# Mutating a minibinder against a tail fiber assembly protein

The target is a tail fiber assembly protein from Enterobacterales.

Target sequence: MEQYYYSTSKNLLFPGSLFSDYNDVGMWPDDAKPVSDEIYQEFGSTPAPAGKIMVTGDDGLPAWGDQPAPTQDELIANAESKKSSLLAAAAAAIAPLQDAVDLDIATDEETALQTAWKKYRVLLNRVDTSVAPDIEWPETPE

Starting minibinder: SKVEILVKLVNGKTYKLTAVDGVLTTDDEDVTPQEMENFKFVYEVAMKLPVEKRKNPPPPSRIEIFILKEED

Backbone model:
């Protein structure tokens, strides 16, 4: 086992010491390839220089690149991911409040909070991600 | 189930994340899509590890996560 590895698919560097834990759970990247200690020192344990991000270089090794402007497709994908995450959070917030309402033991505050989350979820479902980044996200309740 | 997670980057920046029924989210708008994908990857590793290793799983470069609280 080499001392350090780089995975282009994850764009992450891995100490070889992680292999047994990651491999035991099926999460060691299939494309991890050995890299020198110097590569790990610069890209694994040192903060990026200002205005730079780590990218995969043409040689398949890490390199410092300029932070690119996102494409329209990337902006839409990011918005879709955000919308999906917010919908999941709203569903999780509503579920216990709905239980209290169903059992007729909800307090006035729980009923009001459920109404706010349900209104939020209605508005959130209507968000059009194709106009990213010009999206007005509804305000998250409490 | 709900899991509270702290992420610490090599530049010292930290983020608080929450996993609800396995769905990882954050309120921090600074997180890039690539960062979020990497956080999800390390979170998945942590949740598959034995309990004694889960709270601070061995980190890949640039990302350290801590499982702060697990609520069933």
């Amino acid at each position: 086992m080499e001392q350090y590895y780089y995975s282009t698919s994850k764009n992450l560097l891995f100490p070889g010491s992680l292999f047994s834990d990651y491999n035991d759970v099926g999460m060691w990247p299939d494309d991890a390839k050995p890299v020198s200690d110097e590569i790990y020192q610069e890209f694994g344990s040192t903060p990026a220089p200002a205005g730079k991000i780590m990218v995969t270089g043409d040689d398949g090794l890490p390199a410092w690149g300029d932070q690119p402007a996102p494409t329209q497709d990337e902006l839409i994908a990011n918005a879709e991911s955000k919308k999906s995450s917010l919908l999941a959070a709203a569903a999780a917030a509503i579920a216990p409040l709905q239980d209290a309402v169903d059992l007729d033991i909800a307090t006035d505050e729980e009923t009001a909070l459920q109404t706010a989350w349900k209104k939020y979820r209605v508005l959130l479902n209507r968000v059009d991600t194709s106009v990213a980044p010009d999206i007005e996200w509804p305000e998250t309740p409490e | 189930s709900k899991v509270e997670i702290l992420v610490k980057l090599v530049n010292g920046k930290t983020y608080k994340l929450t996993a609800v029924d396995g769905v990882l989210t954050t309120d921090d708008e600074d997180v890039t899509p690539q960062e979020m994908e990497n956080f999800k990857f390390v979170y998945e590793v942590a949740m598959k590890l034995p309990v004694e290793k889960r709270k601070n799983p061995p980190p890949p470069s640039r990302i350290e996560i801590f499982i702060l609280k697990e609520e069933d």

All structures and outcomes here are computed predictions, not measurements, and real binding may differ.

## 1. V10->I/R62->K

V10->I/R62->K makes predicted binding about the same. Isoleucine, like valine, rests against target loop residues S45, T46 and P47. In another binder loop, R62 hydrogen-bonds to the backbone of target F43, G44 and T46 and touches M54; lysine keeps only the F43 bond. The mutations may be neutral or may cancel, and the start remains the working design.

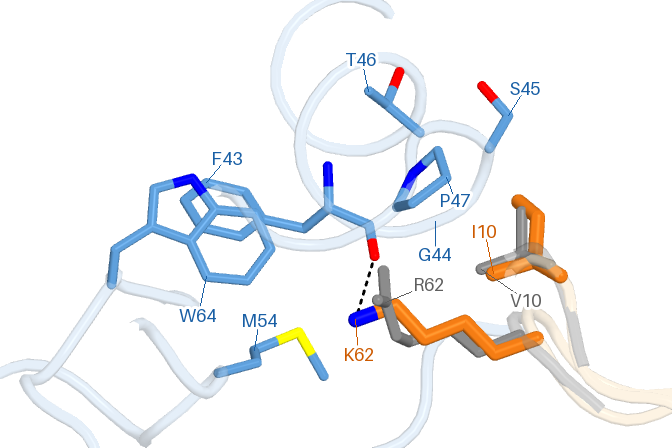
V10->I/R62->K, with old side chains gray, new ones orange, and target residues, including F43, T46 and P47, blue. These views use one predicted model apiece and draw its polar contacts as dashes; a bond that most other predictions lack is treated as absent in the text.

## 2. F41->E

Grafting F41->E onto the working design greatly loosens its predicted grip. From the binder's first helix, F41 nestles among target K10, L12, F14, Y22 and M27. The glutamate variant cannot be placed reliably, plausibly because this largely nonpolar patch poorly accommodates a charge. F41 stays.

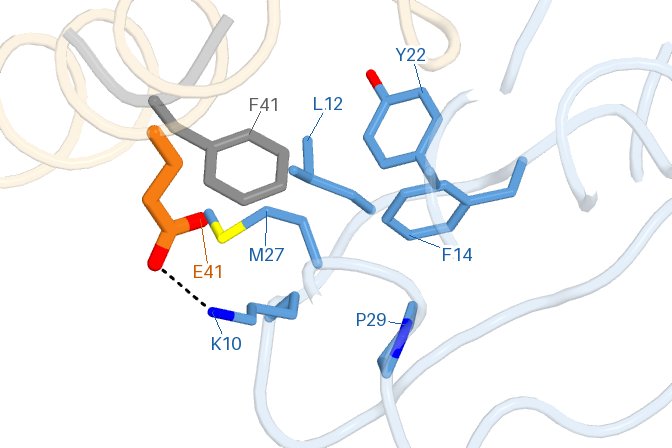
F41->E amid target K10, L12, F14, Y22 and M27.

## 3. E44->M/P59->M

The E44->M/P59->M variant is predicted to bind more tightly than the working design and replaces it. Binder helix position 44 still meets target M27, arguably a better partner for methionine than for glutamate. Binder loop position 59 only grazes target P15, L18 and Y22, before and after. Binder L49 gains target V25 while some other contacts lapse, and neither mutation can be credited alone.

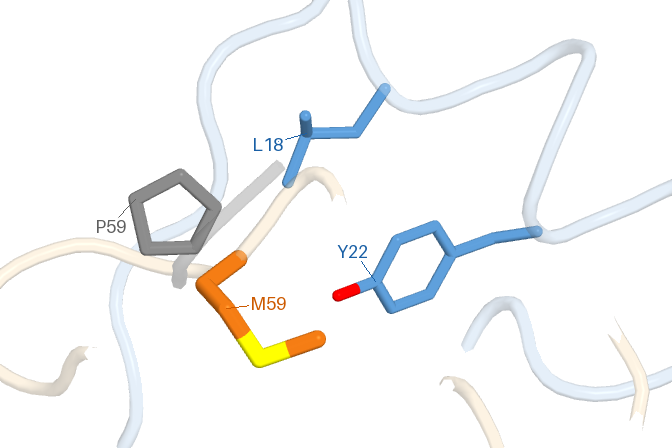
P59->M near target L18 and Y22.

## 4. F41->L/L49->F

Given F41->L/L49->F, binding is expected to be greatly diminished. No dependable pose remains to show what becomes of binder F41's contacts, or of loop residue L49's with target D21 and V25. Leucine may underfill the aromatic site, or the new phenylalanine may be at fault. Both are dropped.

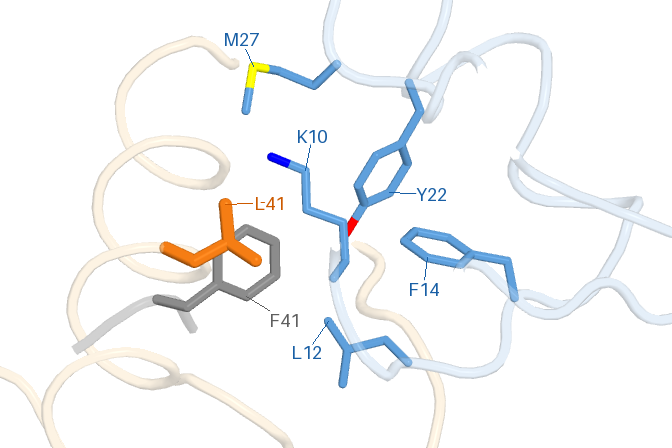
F41->L facing target L12, F14, Y22 and M27.

## 5. R62->K

R62->K yields a poorer predicted binder than the working design. Lysine retains the bond to target F43's backbone and contact with G44, but gives up T46, M54 and W64. Arginine's broad guanidinium group seems useful in this background, and it stays.

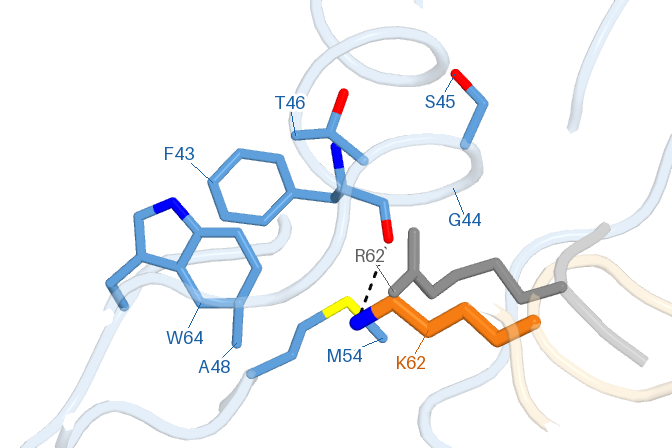
R62->K beside target F43, G44, T46, M54 and W64.

## 6. V10->I/S61->A

V10->I/S61->A makes predicted binding stronger. Binder V10 by now touches only target S45, whereas isoleucine also reaches T46 and P47. Binder loop residue 61 keeps its backbone hydrogen bond with target L13 and, as alanine, adds Y40 to its contacts with L13 and G44. Better nonpolar packing at either site could explain the gain. Both are carried forward.

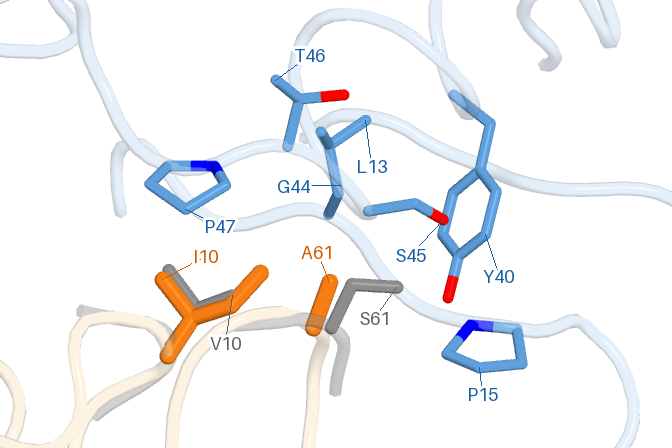
V10->I/S61->A with target L13, Y40, G44, S45, T46 and P47.

## 7. Q34->L/P60->F

Adding Q34->L/P60->F to the working design sharply loosens its modelled grip. Binder helix position 34 goes from brushing target K10 and N11 to having no consistent partner. At binder loop position 60, phenylalanine keeps proline's contacts with target L12 and F14 and adds Y22. However, that tyrosine loses binder F41, and its hydrogen bond shifts from the backbone of binder P58 to M59. The new ring may disturb its neighbors' fit. The pair is rejected.

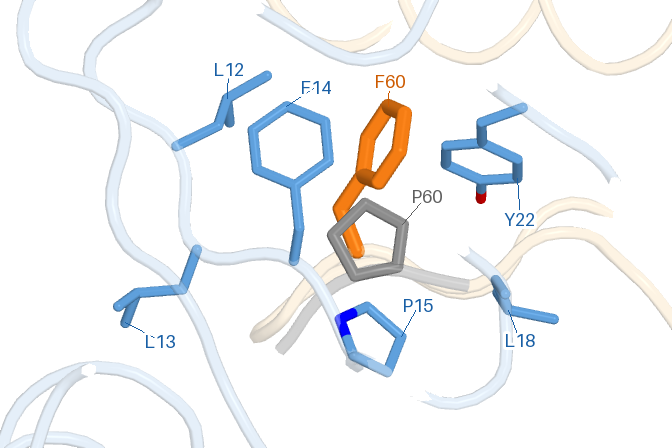
P60->F against target L12, F14 and Y22.

## 8. T32->V/A61->R

The T32->V/A61->R variant is predicted to bind far more loosely than the working design. Binder loop position 32 mostly loses target Q67. Arginine adds hydrogen bonds to target Y40 and the G44 backbone, yet binder I10 loses target T46 and P47. Making room for arginine may cost more than its bonds return, though its effect is not isolated. Neither mutation is kept.

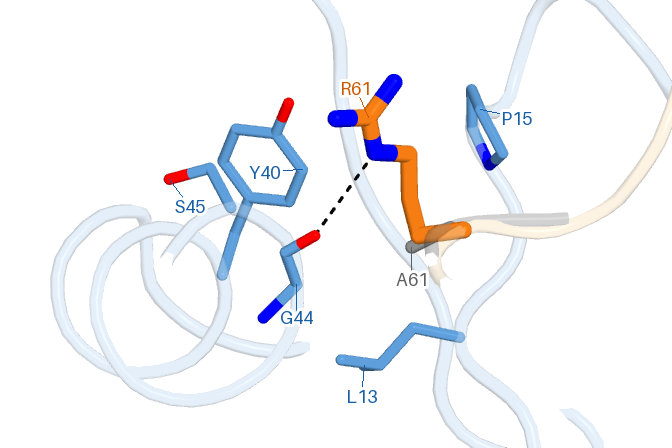
A61->R among target L13, P15, Y40 and G44.

## 9. R62->K

Given R62->K, binding is expected to improve, and lysine joins the working design. It keeps the bond to target F43's backbone and lies against F43 and G44, giving up T46, M54 and W64. These contacts resemble those of step 5 and do not readily explain the opposite outcome. The binder now carries I10 and A61, so the preference appears to depend on one or both.

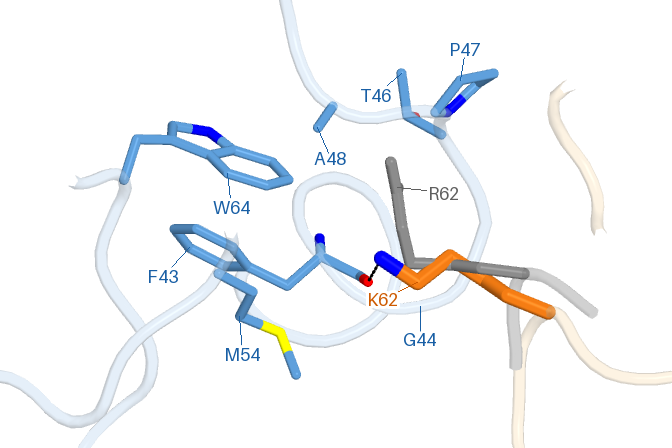
R62->K alongside target F43, G44, T46, M54 and W64.

## 10. M44->Q/K53->E

M44->Q/K53->E gives a poorer predicted binder than the working design. Glutamine only skims target M27. Binder loop residue K53 forms a salt bridge with target D21, whereas glutamate brings two negative charges together; binder L49 also loses that aspartate. Repulsion and reduced packing may both contribute, and the pair is discarded.

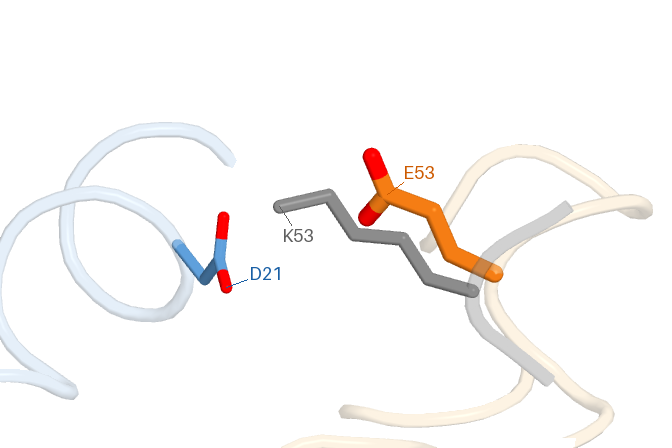
K53->E opposite target D21.

## 11. E29->A/F41->E

E29->A/F41->E makes predicted binding much weaker. Binder loop position 29 has only glancing contact near target N78 either way. Binder E41 forms a salt bridge with target K10 but lacks the ring's contacts with L12, F14 and Y22. An ion pair seems a poor substitute for that packing, consistent with step 2. The working design stands.

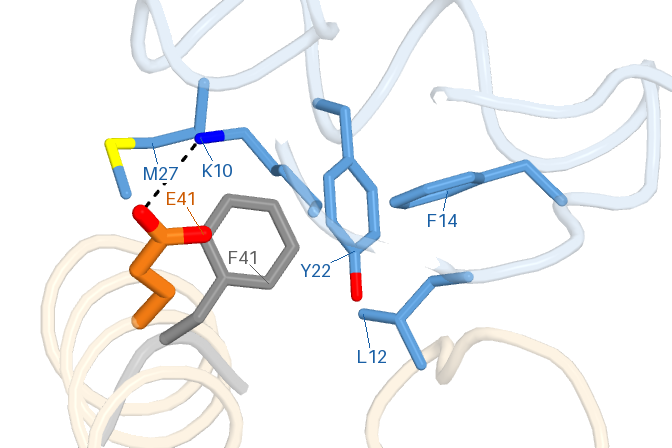
F41->E with target K10, L12, F14, Y22 and M27.

## 12. K53->E/K62->R

Grafting K53->E/K62->R onto the working design greatly weakens its expected hold. Arginine recovers target T46, M54 and W64, and binder E29 gains a salt bridge with target K82, but binder E53 again confronts target D21. That repulsion probably compounds the cost of undoing step 9. Both lysines stay.

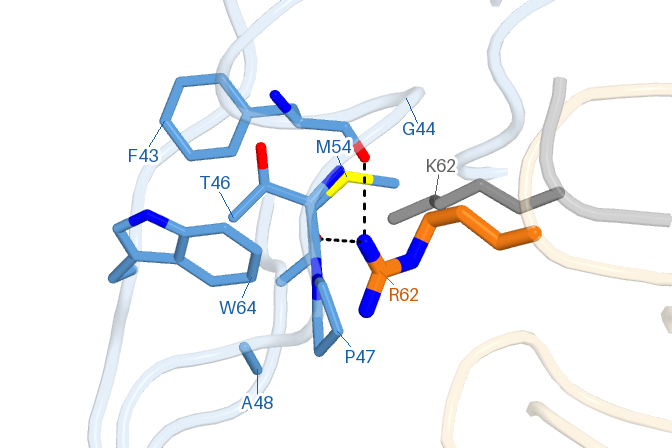
K62->R near target F43, T46, M54 and W64.

## 13. P58->N

The P58->N variant is predicted to bind far less tightly than the working design. Binder loop residue P58 lies against target D21 and Y22, with its backbone hydrogen-bonded to the tyrosine. Asparagine trades all this for contact with target L18. Proline's ring probably supplies both a packing surface and a suitably constrained backbone, and it is retained.

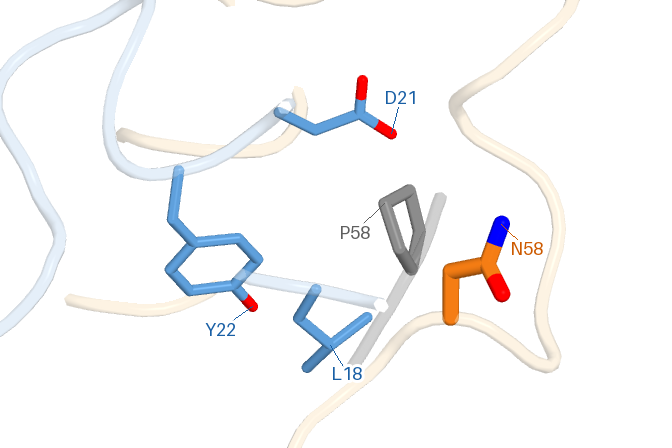
P58->N beside target L18, D21 and Y22.

## 14. P60->Y

Given P60->Y, binding is expected to fall steeply. Proline fits against target L12 and F14, while the tyrosine variant has no trustworthy placement. Excess bulk or lost loop rigidity could be responsible. P60 stays.

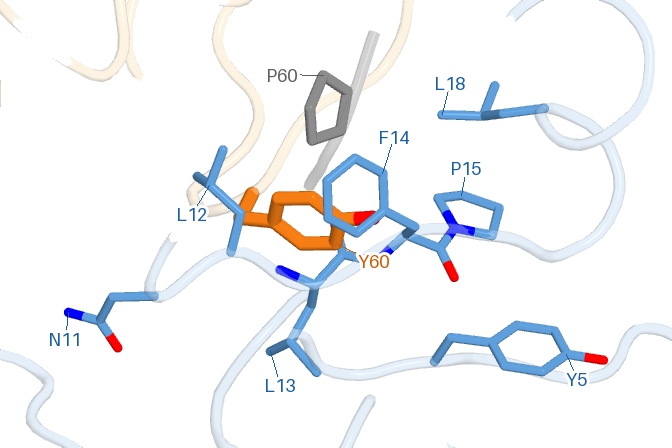
P60->Y overlaid on the earlier design's pose, near target L12, L13 and F14.

## 15. M59->D/P60->L

M59->D/P60->L produces a much poorer predicted binder than the working design and is set aside. The pose is too uncertain to assign contacts. Removing proline from target L12 and F14 is the feature shared with steps 7 and 14, although placing aspartate near nonpolar target P15 and L18 may also hurt.

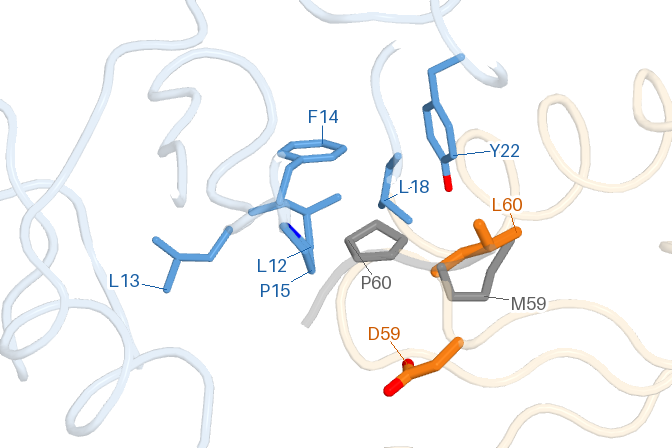
M59->D/P60->L overlaid on the earlier design's pose, with target L12, F14, P15, L18 and Y22.

## 16. L49->A/A61->L

L49->A/A61->L makes predicted binding weaker. Binder L61 keeps the backbone bond with target L13 and adds Y4 and P15. However, the shortened binder residue 49 loses target D21, and binder K53 no longer packs there either. These losses may outweigh the additions, or leucine may itself be too bulky. Neither is adopted.

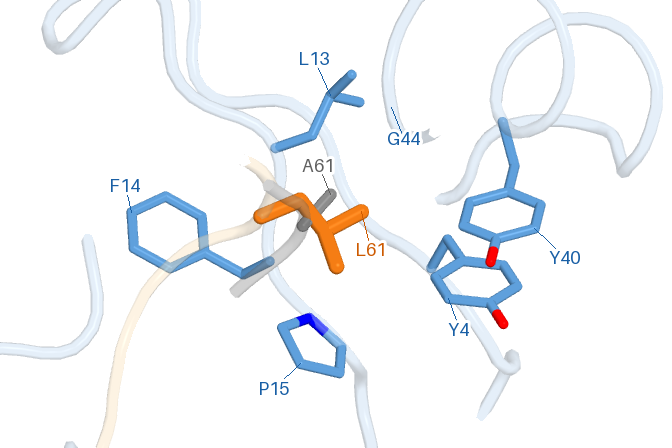
A61->L among target Y4, L13, P15 and Y40.

## 17. K48->M/L49->Y

Introducing K48->M/L49->Y greatly loosens the working design's predicted grip. Binder helix position 48 keeps target V25 but loses M27. Tyrosine still meets target D21, but packing lapses between binder K53 and that aspartate, and between binder P58 and target Y22. The larger ring may unsettle this region, though the mutations' effects cannot be separated. Both are dropped.

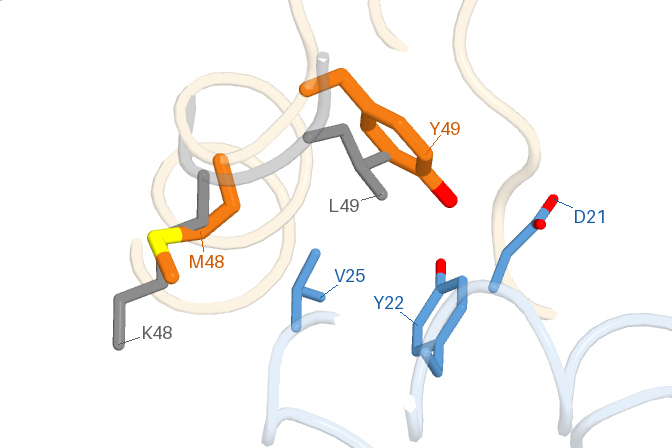
K48->M/L49->Y near target D21, Y22 and V25, with the old binder overlaid on the new pose.

## The final design and what the predictions favor

The best design comes from step 9 and carries V10->I/E44->M/P59->M/S61->A/R62->K. It is predicted to bind far better than the start, with a confidently modelled interface.

Final sequence: SKVEILVKLINGKTYKLTAVDGVLTTDDEDVTPQEMENFKFVYMVAMKLPVEKRKNPPMPAKIEIFILKEED

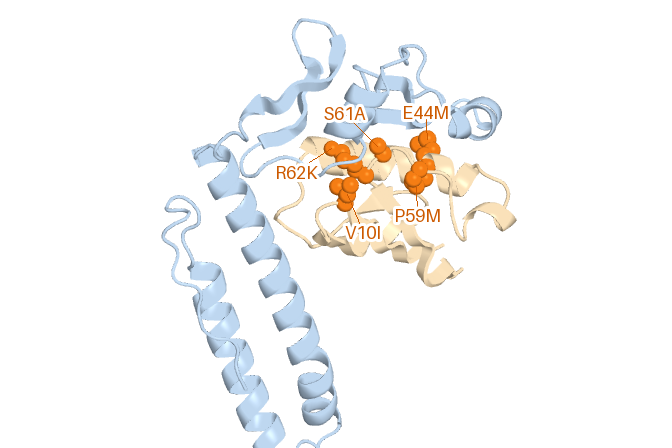
The final complex, with the target pale blue, the binder pale orange and side chains that differ from the start as orange spheres.

The predictions favor an interface built on binder F41, P58 and P60: an aromatic ring and two rigid prolines covering the target's L12, F14 and Y22 patch. Near target D21, they favor a positive binder K53, accompanied by L49 and K48.

Binder I10 against the target's S45 to P47 loop, M44 against target M27, a small A61 backbone-bonded to target L13, and the peripheral binder M59 are supported only as parts of paired mutations. Binder position 62 suits a basic side chain bonded to target F43's backbone, with lysine preferred once I10 and A61 are present.

In the binder, the predictions argue against acids at 41 or 53, replacing P58 or P60, and, less certainly, aromatic rings at 49 or bulk at 61, even where new contacts appear.